The target is a polyketide cyclase/dehydrase/lipid transport protein from Pseudonocardiaceae. The site combined a helix face, neighboring β-strands and several loops, including a proline-rich stretch near the N terminus. The binder was a nanobody, numbered here sequentially along its chain, as is the target. All structures and binding effects described here were computed, and none was measured.

Target sequence: MSPTQPRPSGPPTGTPEDDPADALLRRIGAQLIAVAPEGWRRIDFTATMATMVEDFALTVVLPDGGTPPVDPPPGIKPDLMDLRHRMYEPGRGTWLSLRLVIDPPGSYVVDFNFDLDPRWDPPVPDVVFQRDFEAYPRDPAHVPGWLRERLAGGAGDGERSPRP

Starting nanobody: QVQLQESGGGLVQPGGSLRLSCAASGSDAVGTGLGWYRQTPGNQRELVATIKYVRPMKYADSLKGRFTISRENAENTVYLQMNSLKPEDTAIYYCKYRKNHVYGAREPYWGQGTQVTVSS

Folding the sequences together gives this model.
């Protein structure tokens, strides 16, 4: 049921080469599969990251709908840090969170958040975002309003500003 | 198995605009490696634009600024907005899809193509 589709004509020029970010995603996926209980039906992994902080959540769903406790694999953080670096585009920053969903035997979907406030709970200090901005700068046109406020906030103030 | 459906082609006058769409369906249809290519008679297909996730990654240099590739969040549909069209843009436009798989078996899929004709 998986017929090979012939191309209508000769191969295109300028075909994208293997991307190091794709290789990292595959390596991350393999690590997640390796810690999943046998028979898993779905792996749902989220990472919220800045240079100084991270928050990982891993859910593995079994065929009966059960979600046994599974810890993220120990090697996942270095690969995610490298992924943030490789996806950095000068003047546009890098991603702040991702969601990676894997279905058997290994197909996956990944969504990246580049611009929305990740909304750490509890909140992280402004310096976290200031340091991340130093590592992965953005041109003013690509700085979201919430990030602009965090970058301009008082040094060392970890409390969020009162606002609507 | 992935099925690709291009739409949005047609006849347009120079300076006009068209919006192409490519919808992916079938098992393993969700993926990140989508792109647009075009082909004129007697020539090989050439890259027009690629998108990775929701961020445009590459455009052919000669098309920069006139064409925009886009994708809505987690959607299996990719769009190519073509503005300021010229007769030299006349071609069959194909979308290309690459599914994401942890173990590296990534077969490319091609759409059937949609004709874009720009005539004076």
């Amino acid at each position: 049921m998986s017929p090979t589709q012939p191309r209508p004509s000769g191969p295109p020029t300028g075909t994208p080469e293997d991307d190091p970010a794709d290789a990292l995603l595959r390596r991350i996926g393999a690590q997640l599969i390796a810690v999943a209980p046998e028979g898993w039906r779905r792996i749902d992994f989220t990472a919220t990251m800045a240079t100084m902080v991270e928050d990982f959540a891993l859910t593995v769903v079994l065929p009966d709908g059960g979600t046994p406790p599974v810890d993220p694999p120990p090697g996942i953080k270095p690969d995610l840090m490298d992924l943030r670096h490789r996806m950095y585009e000068p003047g546009r920053g890098t991603w702040l969170s991702l969601r990676l969903v894997i279905d058997p035997p290994g197909s996956y979907v990944v969504d990246f958040n580049f611009d929305l406030d990740p909304r750490w709970d509890p909140p992280v200090p402004d310096v976290v975002f200031q340091r991340d901005f130093e590592a992965y700068p953005r041109d003013p046109a690509h700085v979201p309003g919430w990030l602009r406020e965090r970058l301009a906030g008082g040094a060392g103030d970890g409390e969020r500003s009162p606002r609507p | 198995q992935v099925q690709l459906q291009e739409s949005g082609g047609g006849l347009v006058q120079p300076g006009g605009s068209l919006r192409l769409s490519c919808a992916a369906s079938g098992s393993d249809a969700v993926g990140t490696g989508l792109g647009w290519y075009r082909q004129t008679p007697g020539n090989q297909r050439e890259l027009v634009a690629t998108i990775k996730y929701v961020r445009p990654m590459k455009y052919a240099d000669s098309l920069k600024g006139r064409f925009t590739i886009s994708r809505e969040n987690a959607e299996n549909t990719v769009y190519l907005q073509m503005n300021s069209l010229k007769p030299e843009d006349t071609a069959i436009y194909y979308c290309k899809y690459r599914k994401n798989h942890v173990y590296g078996a990534r077969e490319p899929y091609w759409g059937q193509g949609t004709q874009v004709t720009v005539s004076s």

## Design 1: p.Asn100Phe

Binder Asn100, in CDR3, packed against target Tyr108 and shared a backbone hydrogen bond with it. With phenylalanine there, predicted affinity was essentially unchanged, and the starting nanobody remained the current lead. Phe100 kept both interactions, as suits a pairing made through the main chain, although the pose shifted and binder Arg106 lost its salt bridge to target Asp22.

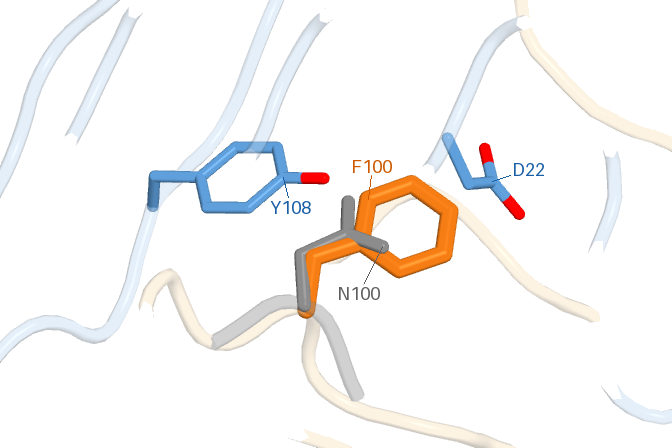
Close-up of p.Asn100Phe with target Asp22 and Tyr108, showing the old side chain in gray, the new one in orange and target residues in blue. Here and below, any dashes link polar atoms that lie close in one sampled model; a bond that most other predictions lack is treated as absent in the text.

## Design 2: p.Arg98Leu

Binder Arg98, also in CDR3, only grazed target Pro16. Predicted affinity rose with leucine, and this design became the current lead. Leu98 had no stable partner, and the shifted pose shed some packing, so the contacts did not explain the gain.

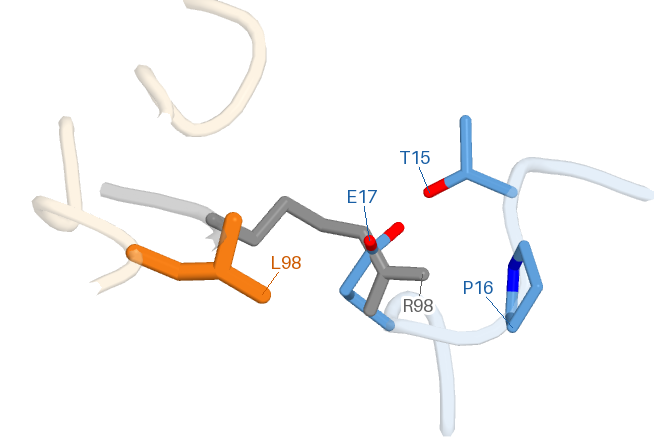
Close-up of p.Arg98Leu with target Thr15, Pro16 and Glu17.

## Design 3: p.Asp28Glu

In CDR1, binder Asp28 lay near the like charge of target Asp103. The longer glutamate came out level in the prediction and was not kept. It brushed target Arg42 and Val109 without forming a salt bridge, suggesting that this acidic side chain contributed little.

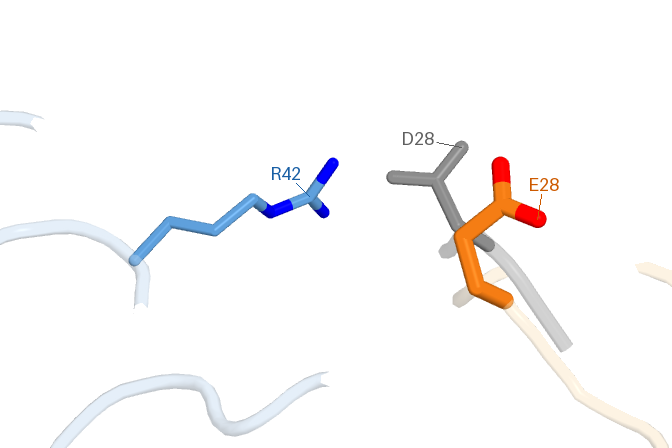
Close-up of p.Asp28Glu with target Arg42, the old binder superposed on the new pose.

## Design 4: p.Gly31Lys, p.Tyr53Thr and p.Arg98Leu revisited as p.Leu98Ile

Binder Gly31, in CDR1, skimmed target Val110, and Leu98 had no regular partner. Tyr53, in CDR2, hydrogen-bonded to target Asp22 and packed against Met87, Val110 and Phe112. The combination was computed to be unfavorable and was dropped.

Lys31 packed against target Asp111, while Ile98 stayed out of contact. Thr53 retained only target Phe112, and in the shifted pose binder Lys52 lost its salt bridge to target Asp22. Threonine was probably too short to span helix and strand as tyrosine had, though its effect was not isolated.

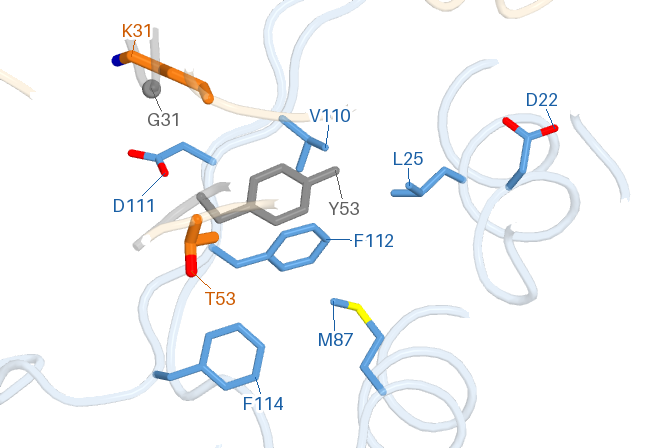
Close-up of p.Tyr53Thr and p.Gly31Lys with target residues including Asp22, Met87, Val110, Asp111 and Phe112.

## Design 5: p.Tyr103Leu

Binder Tyr103, in CDR3, rested on Ala30 and Ile33 of the target helix. The leucine variant underperformed in silico and was set aside. The pose moved, and although binder Trp110 picked up target Pro12, Leu103 held no lasting contact. Hydrophobicity alone seemed insufficient without the ring's reach and broad face.

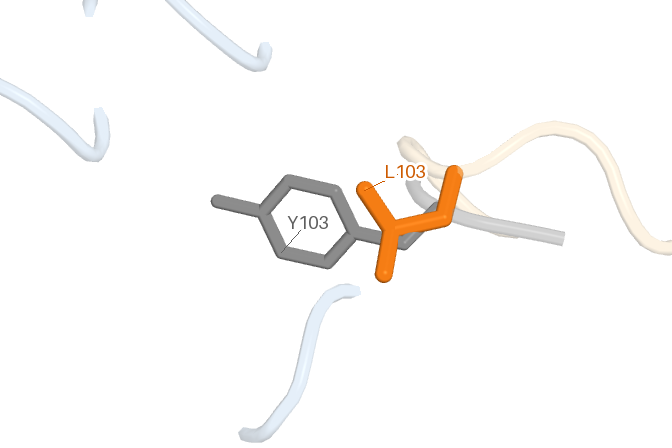
Close-up of p.Tyr103Leu, the old binder superposed on the new pose, with no target residue near enough to draw.

## Design 6: p.Asn100Ser

Binder Asn100 still paired with and packed against target Tyr108. Serine made no appreciable difference to predicted affinity, so the current lead stood. Ser100 preserved both interactions, as phenylalanine had, suggesting that the backbone mattered more here than the side chain.

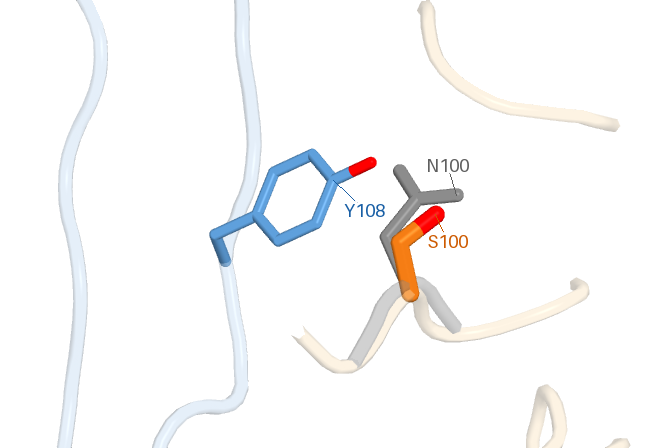
Close-up of p.Asn100Ser with target Tyr108.

## Design 7: p.Val102Ser

Binder Val102, in CDR3, sat between the target's helix (Gly29, Ala30, Ile33) and strand (Gly106, Tyr108), with a backbone hydrogen bond to Gly106. Predicted affinity fell sharply with serine, and the substitution was discarded. The nanobody could no longer be placed reliably, leaving no contacts to interpret. A small polar side chain presumably could not fill this largely nonpolar niche.

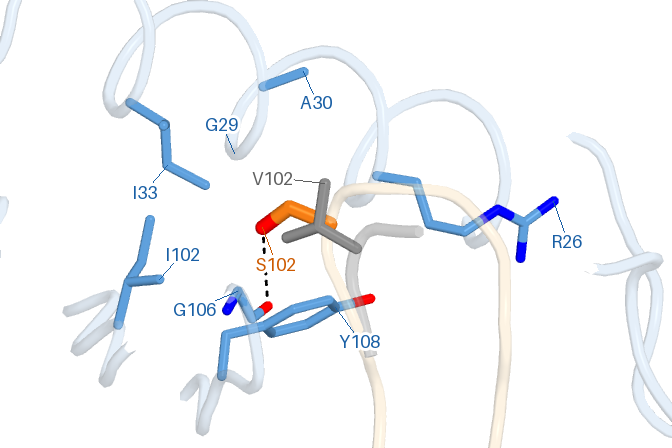
Close-up of p.Val102Ser with target Arg26, Gly29, Ala30, Ile33, Ile102, Gly106 and Tyr108.

## Design 8: p.Ser27His

Binder Ser27, in CDR1, made glancing contact with target Asp103. Histidine performed about equally in silico and was not adopted. Despite a shift in pose, His27 engaged that aspartate just as lightly, consistent with a position at the rim of the interface.

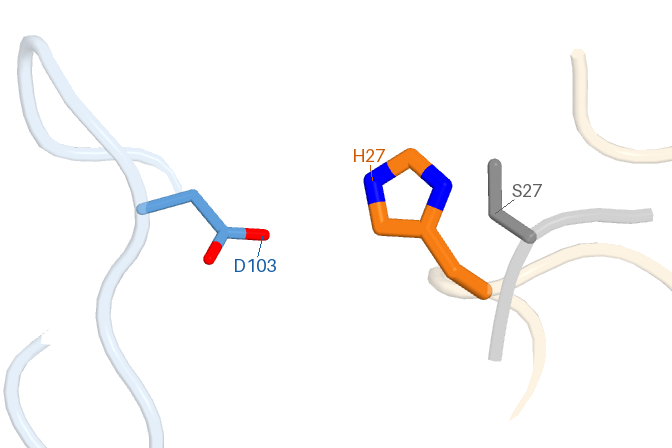
Close-up of p.Ser27His with target Asp103, the old binder superposed on the new pose.

## Design 9: p.Pro56Ser

Binder Pro56, in CDR2, had no persistent contact with the target. The serine variant came out ahead in the prediction and became the current lead.

Ser56 had no partner either, but the pose changed. Binder Thr32 now hydrogen-bonded to the backbone of target Val110 through both its main chain and its side chain. Binder Tyr53 exchanged target Met87 for Leu25, and binder Lys52 let go of target Asp19. Removing proline's backbone constraint may have let the loops settle better against the strand.

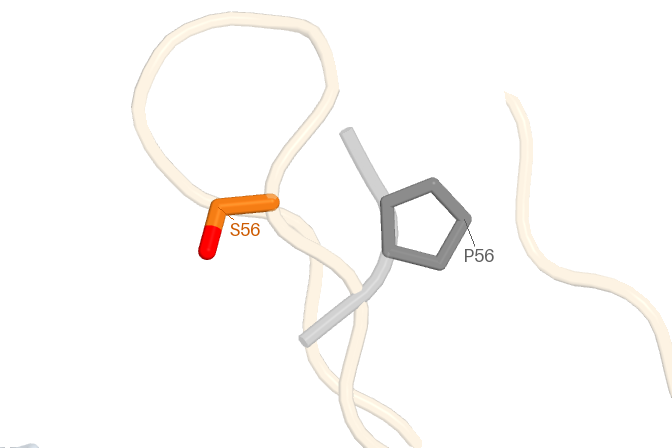
Close-up of p.Pro56Ser, the old binder superposed on the new pose, with no target residue near enough to draw.

## Design 10: p.Val30Asn

Binder Val30, in CDR1, did not consistently touch the target. Predicted affinity was lower with asparagine, so valine stayed. Asn30 only brushed target Val109, Val110 and Asp111. Binder Thr32 lost its hydrogen bonds to target Val110, and binder Arg55 its salt bridge to target Glu89, although Lys52 and Tyr53 regained their earlier partners. Valine may have helped hold CDR1 in position against the strand.

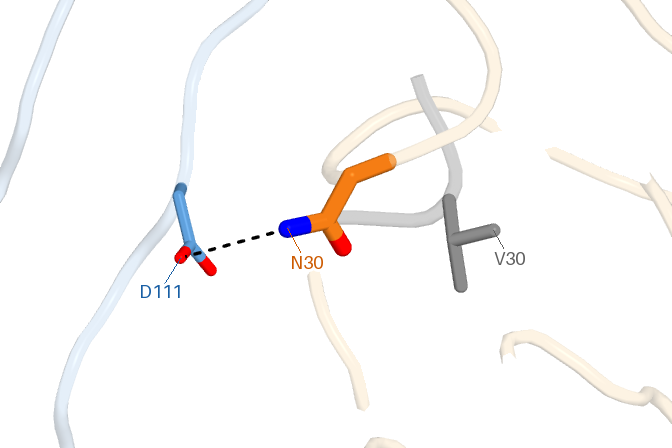
Close-up of p.Val30Asn with target Asp111.

## Design 11: p.Gly31Leu, p.Tyr53Arg and p.Arg106Gly

Binder Gly31 lay lightly against target Val110 and Asp111. Binder Tyr53 packed on target Ala21, Leu25, Val110 and Phe112 and hydrogen-bonded to Asp22. In CDR3, Arg106 formed salt bridges with target Asp18 and Asp22 and bonded to the Glu17 backbone, near the like charge of Arg26. This design fell far behind in the prediction and was abandoned.

Neither Leu31 nor Gly106 held a contact in the shifted pose. Arg53 formed salt bridges with target Asp19 and Asp22 but kept only Phe112 among its packing partners. The new charge pairs probably could not repay the lost aromatic packing and the loss of Arg106, though these costs could not be separated.

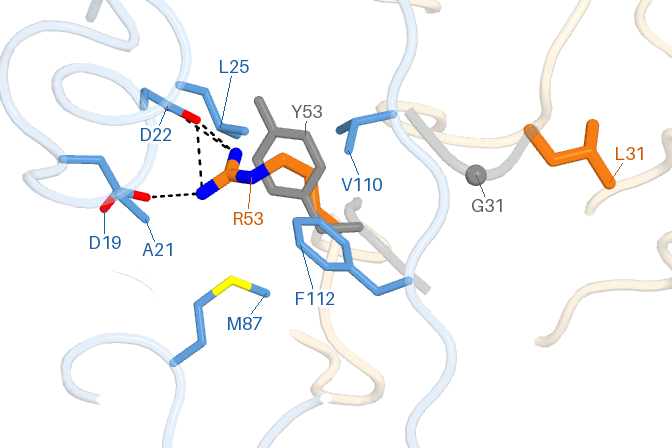
Close-up of p.Tyr53Arg and p.Gly31Leu with target residues including Asp19, Asp22, Leu25, Val110 and Phe112.

## Design 12: p.Gly31Tyr, p.Thr50Ser and p.Asn100Phe

Binder Gly31 grazed target Val110 and Asp111, Thr50 in CDR2 had no steady partner, and Asn100 paired with target Tyr108. Together the substitutions were computed to be favorable, and all three entered the current lead.

Tyr31 and Ser50 made no stable contacts, and Phe100 kept the Tyr108 interactions. As the pose shifted, binder Lys52 recovered target Asp19, and binder Tyr103 moved from the target helix to Pro8 and Pro12. Binder Thr32 lost its main-chain bond to target Val110. The benefit was probably indirect and could not be assigned to one substitution; p.Asn100Phe alone had been neutral in the starting nanobody.

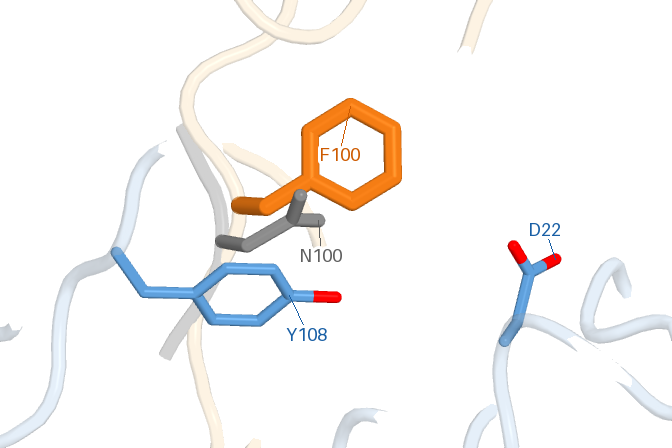
Close-up of p.Asn100Phe with target Asp22 and Tyr108.

## Design 13: p.Val102Leu

Binder Val102 packed among target Arg26, Gly29, Ala30, Ile33, Gly106 and Tyr108, its backbone bonding to Arg26 and Gly106. Predicted affinity held steady with leucine, and valine was retained. Leu102 preserved those hydrogen bonds and traded target Ala30 and Ile33 for Ile102. Set beside the serine result, this suggested that the niche needed nonpolar bulk but allowed some variation in shape.

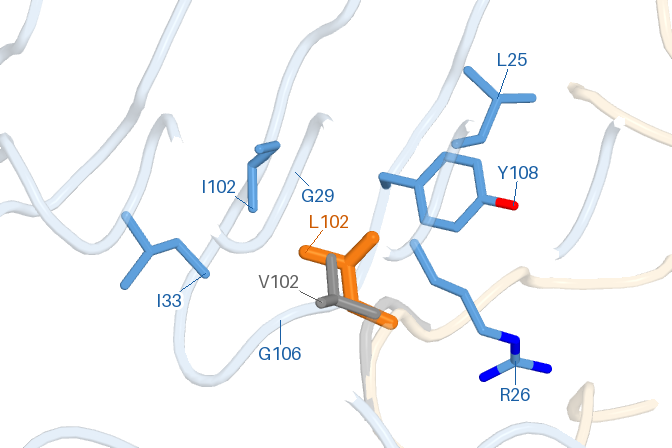
Close-up of p.Val102Leu with target Leu25, Arg26, Gly29, Ile33, Ile102, Gly106 and Tyr108.

## Design 14: p.His101Val, p.Tyr103Ile and p.Arg106Lys

In CDR3, His101 packed on target Ser107 and bonded through its backbone to Arg26. Binder Tyr103 lay on target Pro8 and Pro12, and binder Arg106 paired with target Asp18 and Asp22. Predicted affinity was much lower with these substitutions, and none was carried forward.

The pose shifted. Val101 kept target Ser107 but lost the bond to Arg26, Lys106 preserved both salt bridges, and Ile103 lost contact. The last change echoed p.Tyr103Leu, making the missing ring a plausible contributor, though the other substitutions may have shared the cost.

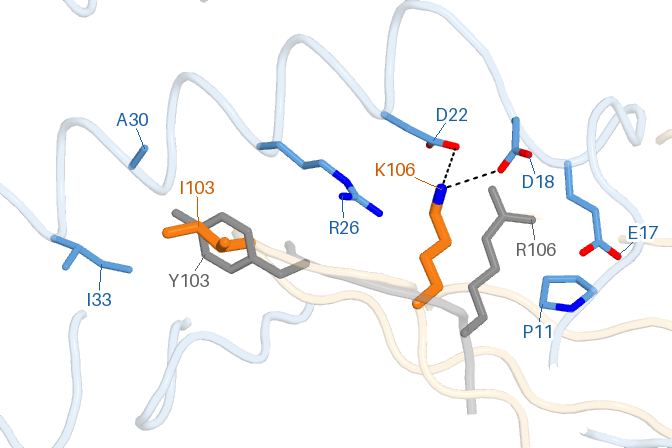
Close-up of p.Arg106Lys and p.Tyr103Ile with target residues including Pro11, Asp18, Asp22, Arg26 and Ile33.

## Design 15: p.Ala29Phe

Binder Ala29, in CDR1, had no regular target partner. Phenylalanine came out neither ahead nor behind in the prediction and was not kept. Its ring merely skimmed target Arg99, apparently finding little surface to bury.

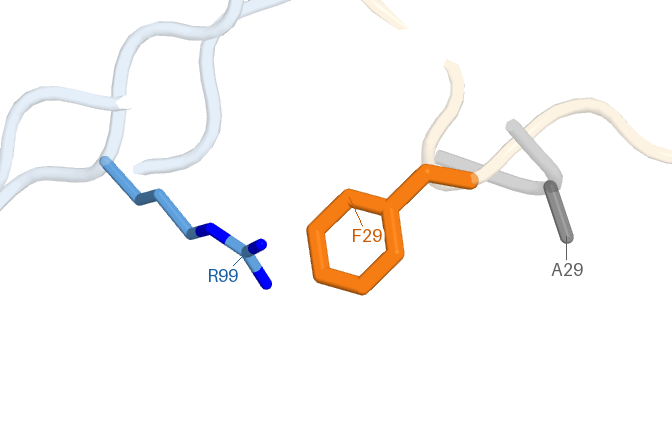
Close-up of p.Ala29Phe with target Arg99.

## What the predictions favor

Design 12 was the best overall, carrying p.Gly31Tyr, p.Thr50Ser, p.Pro56Ser, p.Arg98Leu and p.Asn100Phe. Its predicted affinity was far higher than that of the starting nanobody, and its interface was modelled with confidence.

Final nanobody: QVQLQESGGGLVQPGGSLRLSCAASGSDAVYTGLGWYRQTPGNQRELVASIKYVRSMKYADSLKGRFTISRENAENTVYLQMNSLKPEDTAIYYCKYLKFHVYGAREPYWGQGTQVTVSS

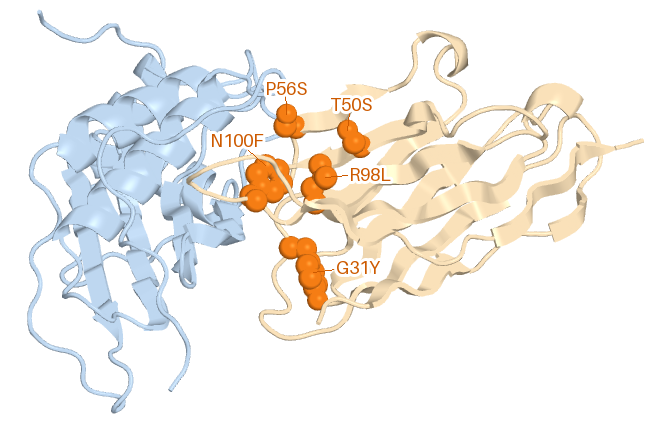
The final complex, with the target in pale blue, the binder in pale orange and side chains that differ from the start as orange spheres.

The predictions favored a CDR3 whose backbone paired with target Gly106 and Tyr108, with valine or leucine at binder position 102 filling the space between helix and strand. Position 100 tolerated varied side chains, whereas 103 did best with tyrosine. They also favored binder Tyr53 spanning target Asp22, Leu25, Val110 and Phe112, although it was only ever replaced in combination.

Around this core, binder Lys52 and Arg106 supplied positive charge to the target's Asp18, Asp19 and Asp22. Binder Val54 and Arg55 covered target Phe114, with the arginine also reaching Glu89, and binder Thr32 bonded to the backbone of target Val110. The gains came from positions with little direct contact or unchanged contacts, probably by adjusting how the loops sat.

The predictions argued against a small polar residue at binder position 102, an aliphatic one at 103 and asparagine at 30, and more tentatively against giving up Tyr53 or the positive charge at 106. Larger side chains at positions 27 to 29 offered no computed benefit.